Mutations in a nanobody designed against a Leptospira Fic domain toxin

The target is a Fic domain protein, the toxin component of a toxin-antitoxin system from Leptospira interrogans.

Target sequence: MNQKLFQSIEGKKKELDRLRPLSKSILEKLREQFFLEWTYNSNAIEGNTLSLHETDLVLRQGITIGNKSLREHFEVLNHKEGIDFIENTIKKKKIFPSI

Starting nanobody, numbered sequentially along the chain: EVQLVESGGGLVQPGRSLTLSCAASGFTVSNAIMGWYRQAPGKQRELVAAIAKTDTEYADSVKGRFTISRDNAKNSIYLQMNSLRPEDTALYYCAAIVKRGTIRLYWGQGTQVTVSS

Co-folded model of the target and the binder:
Amino acid sequence: MNQKLFQSIEGKKKELDRLRPLSKSILEKLREQFFLEWTYNSNAIEGNTLSLHETDLVLRQGITIGNKSLREHFEVLNHKEGIDFIENTIKKKKIFPSI
Amino acid sequence: EVQLVESGGGLVQPGRSLTLSCAASGFTVSNAIMGWYRQAPGKQRELVAAIAKTDTEYADSVKGRFTISRDNAKNSIYLQMNSLRPEDTALYYCAAIVKRGTIRLYWGQGTQVTVSS
């Protein structure tokens, strides 16, 4: 009885572990989309003219966008660097911001 | 590891010229979008000049006076600064958008340019 229950619990745990990498992968893609939209919207508010798609191309491929200024390309990467700094500071210091 | 090392800054009189250099390592400058930024005390960092594969771009305040260039053999970019003015006084940074697996923005440590009588 206890042996069969333990084996059933271990089987369920194994199945959950198998699903976790897919869930992590999906969460990472959602995180990436959120940061793309954050970067685009922040820059657009400040007058950057790159579209969401063009912003994605600069962030993922590092290419120049025709008819858009090189300054706007640097603005996109500078905003992403700011996001990465905030995220890494939280992880390194294990600090929750006090509210 | 990506490194950007600026040099060529100094104290110069108004109307004189100066050439800044940025030596890059860890990537090929011909494959990157690169630029020069400057930051004067109490001011925001501003783009001065940028260079990509086929394009160059300048801030309005330096057009006709500054020229950005690239030397692929030396893996370096340069900023030729002519007709220098006191308002050009700033810490000048080399910057690069580099693809190495991921896309990242890298900065040098800066070189000081001071234009004074």

All structures and effects described here are computed rather than measured, and real binding may differ.

Round 1 introduces Ile97→Ala/Arg104→Asn into the binder's CDR3, and the predicted effect is strongly negative. Ile97 rests against target His73, Phe74 and Leu77, whereas Arg104 only grazes target Leu77. The mutant cannot be placed reliably. Loss of the isoleucine's hydrophobic bulk is the likelier cause, although the two mutations are not separated.

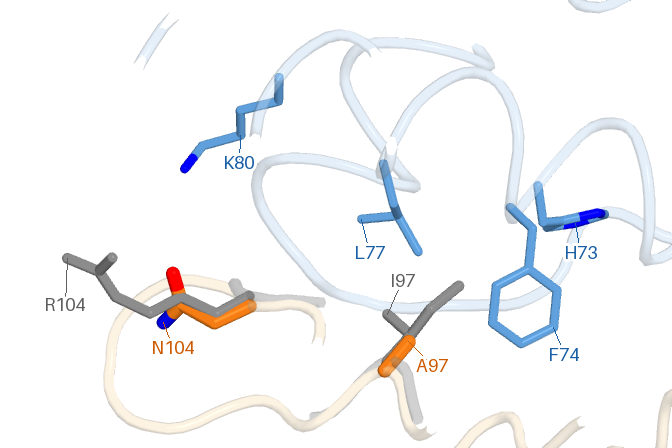
Ile97→Ala/Arg104→Asn near target His73, Phe74, Leu77 and Lys80, with old side chains in gray, new ones in orange and target residues in blue. Only one of the repeated predictions is pictured each time, with dashes for its possible hydrogen bonds; some don't hold up in repeat predictions, and the text doesn't count them.

In round 2, Glu57→Ser/Lys99→Arg is strongly disfavored by the calculation. Glu57, in CDR2, lies against target Ser69 and Leu70 and hydrogen-bonds to the backbone of Leu70 and Arg71. Lys99, in CDR3, only brushes target Arg60 and Gln61. No dependable complex emerges, possibly because serine is too short to replace the carboxylate's hydrogen bonds.

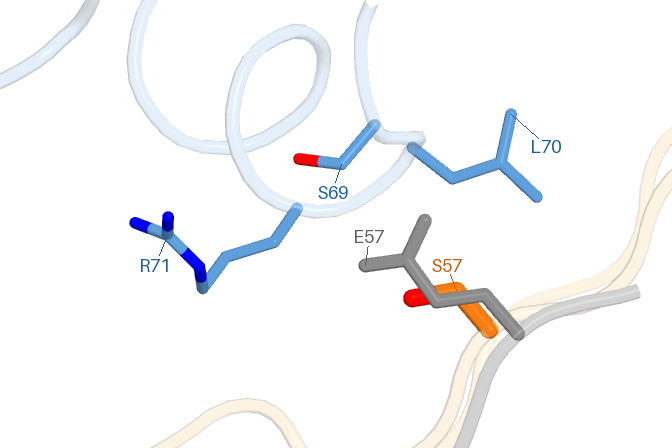
Glu57→Ser beside target Ser69, Leu70 and Arg71.

Met34→Trp/Glu57→Met, in round 3, has a large negative predicted effect. Methionine is about as long as glutamate but lacks the oxygens that engage the target backbone. Met34, in CDR1, scarcely reaches target Phe74, and tryptophan there might disturb the nanobody's own packing. Both explanations are tentative because the mutant's binding mode is uncertain.

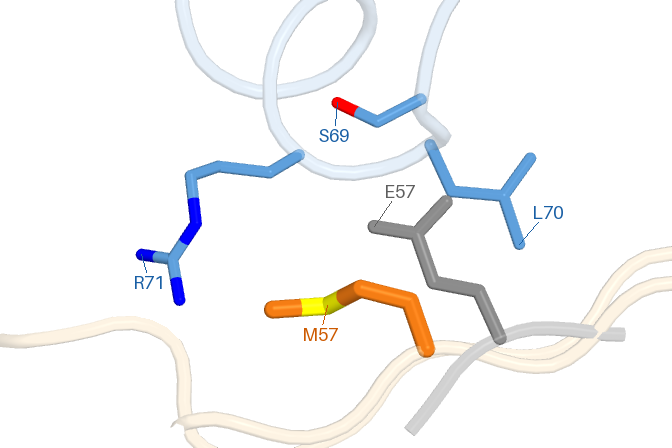
Glu57→Met beside target Ser69, Leu70 and Arg71.

Round 4 tests Asp55→Ser/Lys99→Pro, which the calculation favors. Pro99 settles against target Gly62, while position 55 in CDR2 stays at the fringe of target Leu70. Binder Ile33, Leu47 and Ile97 gain contacts with target His73, Phe74 and Gly62, respectively, while binder Ala95 loses target Phe74 and binder Ile103 loses target Leu77. Proline may stiffen CDR3 in a shape that fits the target loop, though removing the charge at 55 could also contribute. This variant replaces the starting design as the parent.

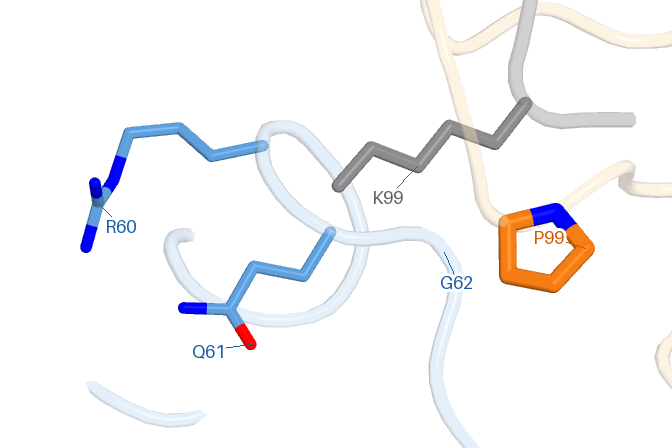
Lys99→Pro with target Arg60, Gln61 and Gly62.

For Ile33→Leu/Ser55→Asn in round 5, the predicted effect is positive. Leu33, in CDR1, keeps the contacts with target His73 and Phe74 and also reaches Leu70, which Asn55 now meets more fully than serine did. Better burial of that hydrophobic target residue plausibly explains the gain, but neither mutation can be credited alone. Both are carried forward.

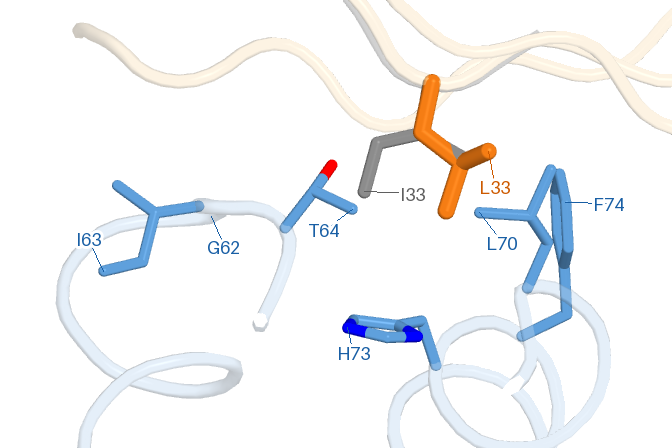
Ile33→Leu among target Thr64, Leu70, His73 and Phe74.

Round 6 brings Arg100→Gly/Ile103→Val to CDR3, and the pair is favored by the calculation. Where Arg100 only skimmed target Gln61, Gly100 forms a backbone-to-backbone hydrogen bond with it. Val103 retains the isoleucine's contacts with target Leu59, Gln61 and Gly62. Glycine's conformational freedom may let the loop turn so that the two backbones meet. The double mutant becomes the parent.

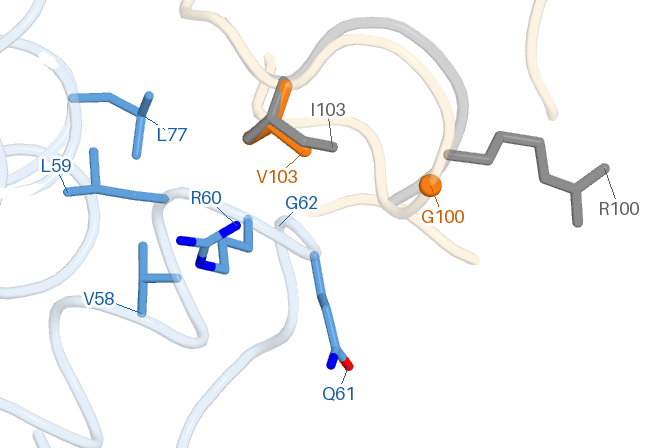
Arg100→Gly/Ile103→Val along target Val58 to Gly62, with Leu77.

In round 7, Glu57→Asp/Gly100→Arg is disfavored. The shorter Asp57 still touches target Leu70 and bonds to the Arg71 backbone, but gives up Ser69 and the hydrogen bond to Leu70. Arg100 finds no stable partner, so the bond to target Gln61 disappears. Binder Ile97 also leaves target Gly62 and His73, and binder Val103 leaves target Leu59. This suggests a loosening of CDR3 that a new contact between binder Ala50 and target Phe74 does not offset.

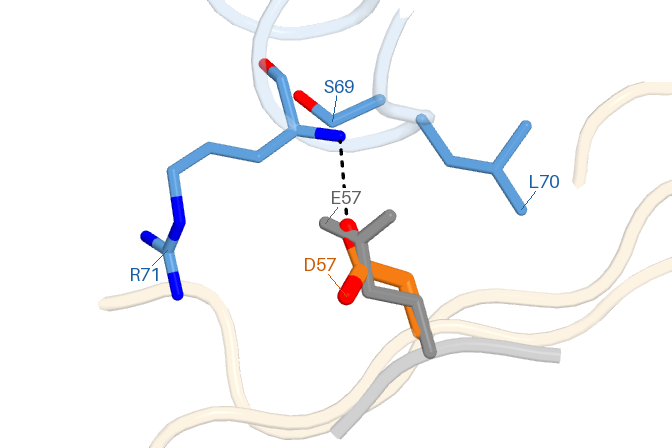
Glu57→Asp beside target Ser69, Leu70 and Arg71.

Round 8 combines Glu57→Asp/Pro99→Lys, with a negative predicted effect. Asp57 holds on to target Leu70 but not to Ser69 or Arg71. Lys99 touches target Gly62 as proline did, yet binder Gly100 loses its bond to target Gln61, and binder Ile97 parts from target Gly62 and His73. Proline may therefore matter more for positioning its neighbors than for its own contact.

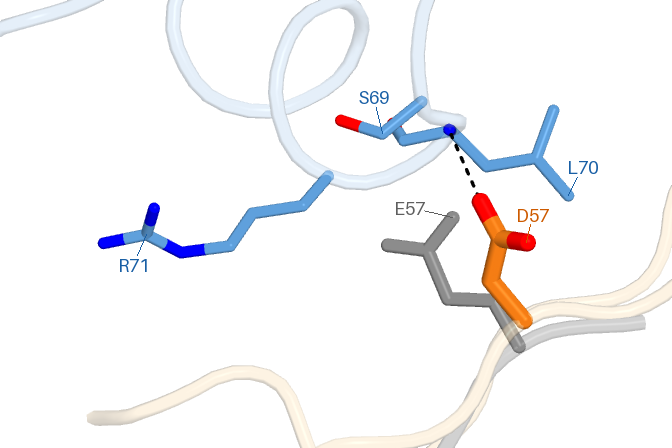
Glu57→Asp with target Ser69, Leu70 and Arg71.

Ala50→Tyr/Ala95→Phe, in round 9, is heavily disfavored by the calculation. Ala50 in CDR2 sits against target Leu70, and Ala95 in CDR3 lies just within reach of target Phe74. The mutant has no reliable placement. Aromatic rings would suit such hydrophobic partners chemically, so a lack of room at one or both sites is the probable obstacle.

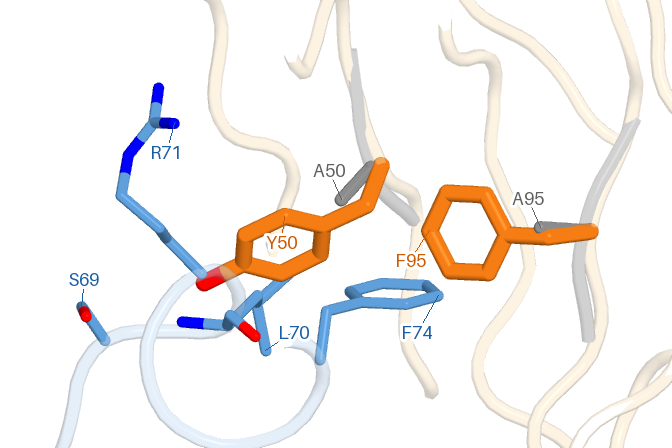
Ala50→Tyr/Ala95→Phe laid onto the parent's pose, with target Ser69, Leu70, Arg71 and Phe74.

Round 10 makes Ala95→Met/Gly100→Asn, and the predicted effect is strongly negative. Met95 engages target Phe74 more fully than alanine did, and binder Ala50 joins it, but binder Leu105 loses that ring. Asn100 lacks glycine's bond to target Gln61, and binder Ile97 again withdraws from target Gly62 and His73. The added packing appears to be a poor exchange for the parent's CDR3 arrangement.

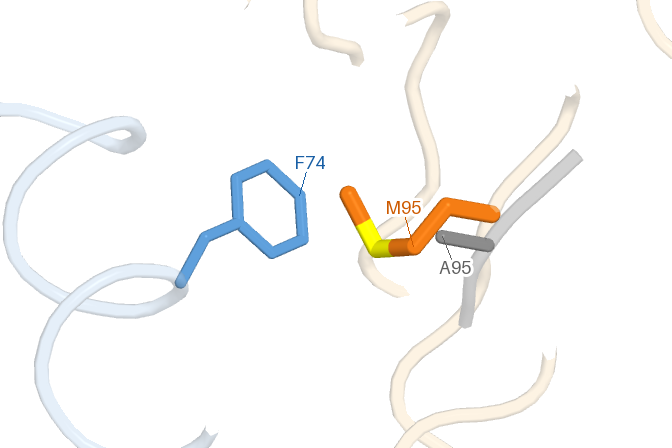
Ala95→Met next to target Phe74.

With Met34→Phe/Ala59→Tyr in round 11, the prediction is essentially unchanged. Phe34 remains as marginal to target Phe74 as methionine was. Tyr59, in CDR2, turns a glancing contact with target Arg71 into close packing and a hydrogen bond to its backbone. The contacts do not explain why this brings no benefit, and the parent is retained.

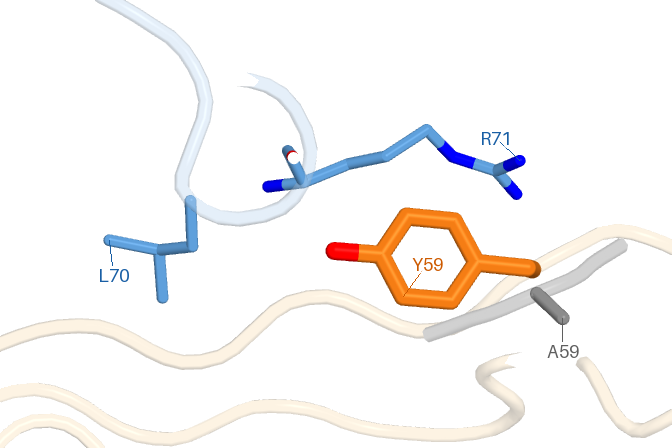
Ala59→Tyr near target Leu70 and Arg71.

In round 12, Ala50→Leu/Glu57→Asp is strongly disfavored. Both parent residues adjoin target Leu70, and the mutant yields no trustworthy complex. Because Asp57 still allowed a defined complex in rounds 7 and 8, crowding by the larger side chain at 50 is the more likely cause.

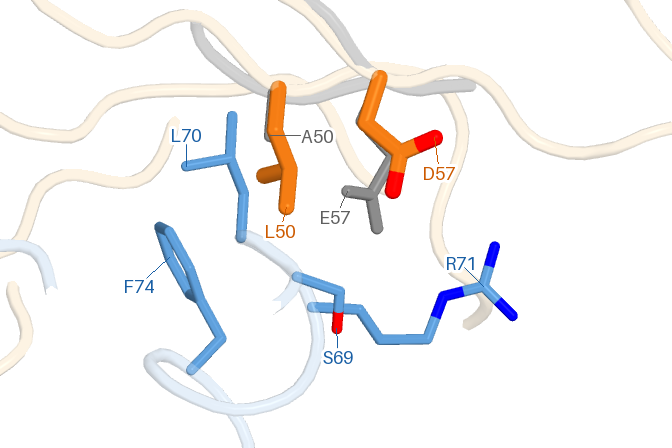
Ala50→Leu/Glu57→Asp with target Ser69, Leu70, Arg71 and Phe74.

Round 13 examines Leu33→Ile/Ala95→Leu, whose predicted effect is large and negative. Ile33 keeps target His73 and Phe74 but exchanges Leu70 for Thr64, and Leu95 now presses on target Phe74. Binder Val103 and Leu105 pick up target Arg60 and Glu81, respectively, while the hydrogen bond from binder framework Tyr37 to target Asn78 breaks. As in round 10, bulk at 95 may shift the binder on the target helix.

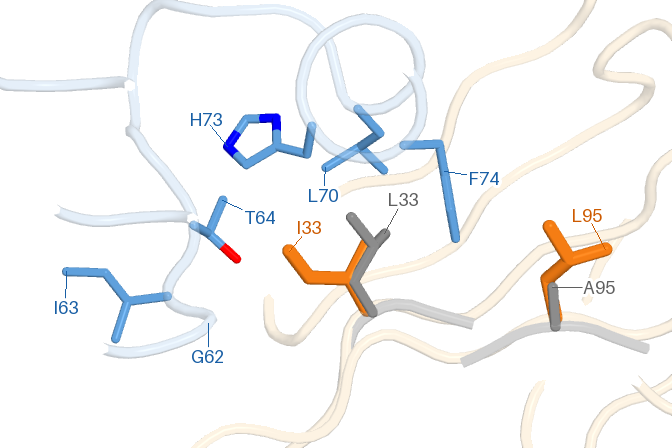
Leu33→Ile/Ala95→Leu among target Thr64, Leu70, His73 and Phe74.

Leu33→Val/Arg104→Ile, in round 14, is disfavored by the calculation. Val33 still meets target Leu70 and Phe74 but falls short of His73. Ile104 stays peripheral, grazing target Lys80 as well as Leu77. The shorter reach of valine is the simplest explanation, though loss of the arginine may contribute.

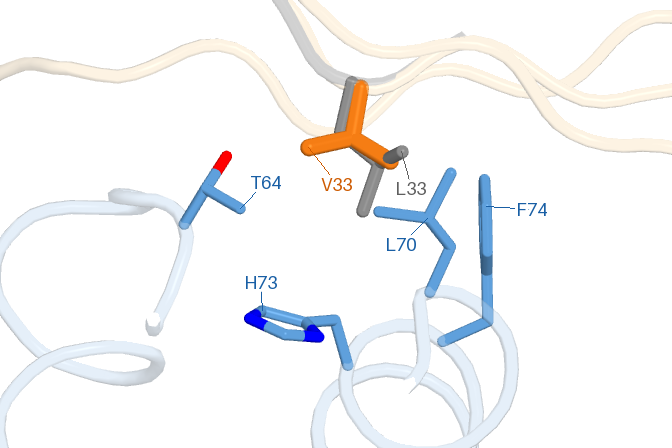
Leu33→Val among target Thr64, Leu70, His73 and Phe74.

Round 15 pairs Leu33→Val/Ala50→Val, and the calculation strongly disfavors the result. In the parent both positions contact target Leu70, whereas the mutant cannot be positioned with confidence. The drop is larger than in round 14, which also had Val33, suggesting that even valine is too bulky at 50.

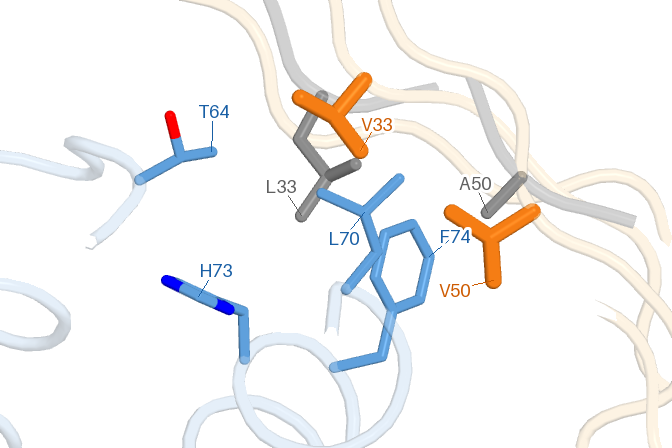
Leu33→Val/Ala50→Val with target Thr64, Leu70, His73 and Phe74.

In round 16, Leu33→Ile/Glu57→Asp has a roughly neutral predicted effect. Ile33 here preserves the contacts with target Leu70, His73 and Phe74. Asp57 loses target Ser69 but bonds to the backbone of both Leu70 and Arg71, and binder Ala50 gains target Phe74. Aspartate thus seems acceptable when those bonds survive, which points to the CDR3 mutations as contributors in rounds 7 and 8. The parent stays.

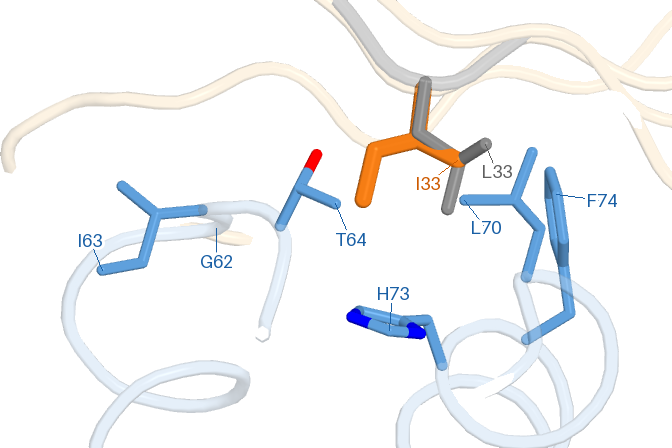
Leu33→Ile with target Thr64, Leu70, His73 and Phe74.

Round 17 introduces Glu57→Val/Leu105→His, with a strongly negative predicted effect. The valine side chain cannot hydrogen-bond to the target backbone as glutamate does. Histidine puts a polar ring where Leu105 of CDR3 fits against target Phe74, Leu77 and Asn78. Either change could be responsible, and there is no reliable mutant structure to inspect.

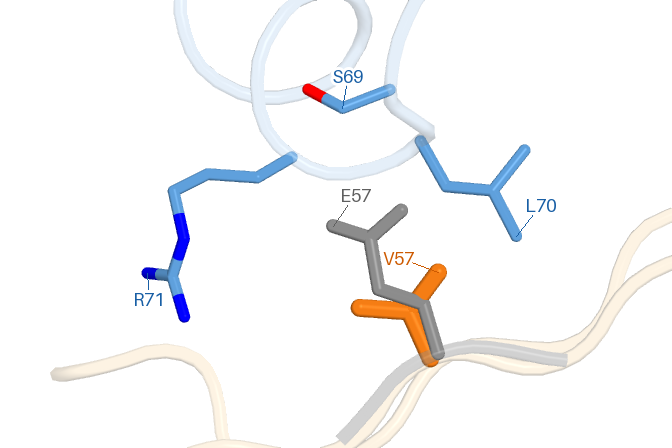
Glu57→Val laid onto the parent's pose, with target Ser69, Leu70 and Arg71.

Ala52→Leu/Thr56→Trp, in round 18, is heavily disfavored. Within CDR2, Leu52 keeps alanine's contact with target Leu70 and adds Thr64, while Trp56, like threonine, hardly meets target Leu70. However, binder Asn55 comes away from target Leu70, and binder Gly100 loses its bond to target Gln61. The extra volume may push the partners out of register.

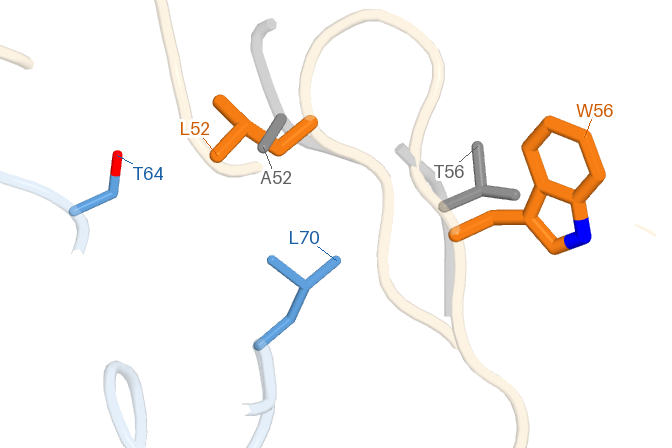
Ala52→Leu/Thr56→Trp near target Thr64 and Leu70.

For Pro99→Gly/Val103→Gly in round 19, the predicted effect is strongly negative. Gly99 merely brushes target Gln61 and Gly62. Gly103 forms backbone hydrogen bonds with target Leu59 and Arg60, but the valine's packing against target Leu59, Gln61 and Gly62 is gone. The new bonds apparently cannot repay the lost side chains and the added flexibility of the loop.

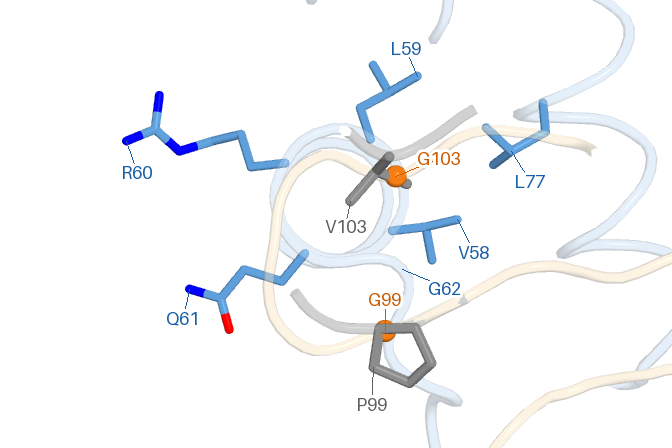
Pro99→Gly/Val103→Gly along target Val58 to Gly62, with Leu77.

The best design overall is the parent established in round 6, carrying Ile33→Leu/Asp55→Asn/Lys99→Pro/Arg100→Gly/Ile103→Val. The calculation strongly favors it over the starting nanobody, and its interface is predicted with moderate confidence.

Final sequence: EVQLVESGGGLVQPGRSLTLSCAASGFTVSNALMGWYRQAPGKQRELVAAIAKTNTEYADSVKGRFTISRDNAKNSIYLQMNSLRPEDTALYYCAAIVPGGTVRLYWGQGTQVTVSS

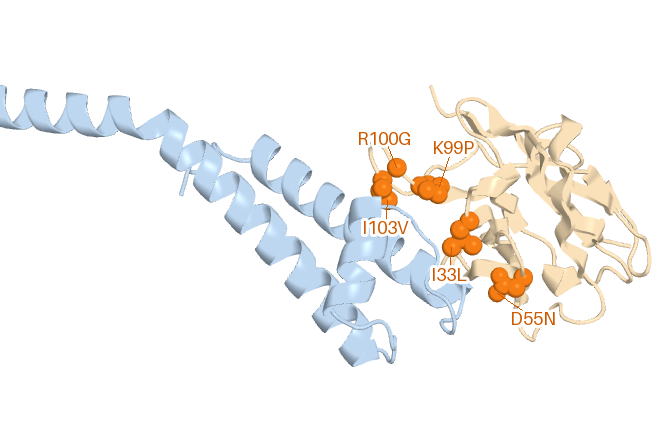
The whole final complex, with the target in pale blue, the binder in pale orange and side chains that differ from the start as orange spheres.

Against this target, the predictions favor a close hydrophobic fit over the helical surface formed by Leu70, His73, Phe74 and Leu77. The binder supplies it through leucine or possibly isoleucine at 33, Ile97 and Leu105, supported by Asn55 and by framework Tyr37 and Leu47. Polar contacts border this patch. An acidic side chain at binder position 57, most consistently glutamate, holds the backbone of target Leu70 and Arg71. In the framework, binder Tyr37 hydrogen-bonds to target Asn78, while binder Arg45 and Trp107 make a salt bridge and a hydrogen bond with target Glu81, although no round tests these residues. Along target Leu59 to Gly62, the favored CDR3 has proline at 99, glycine at 100 and a branched hydrophobic residue such as valine at 103.

The predictions disfavor variants that enlarge the binder's alanines at 50, 52 or 95, remove the carboxylate at 57, shorten position 33 or 97, make 105 polar, strip the side chain from 103, or replace Pro99 or Gly100. Since the mutations come in pairs, each of these preferences is an inference. Together they suggest that added contacts are of little value here when they displace the existing packing and backbone hydrogen bonds.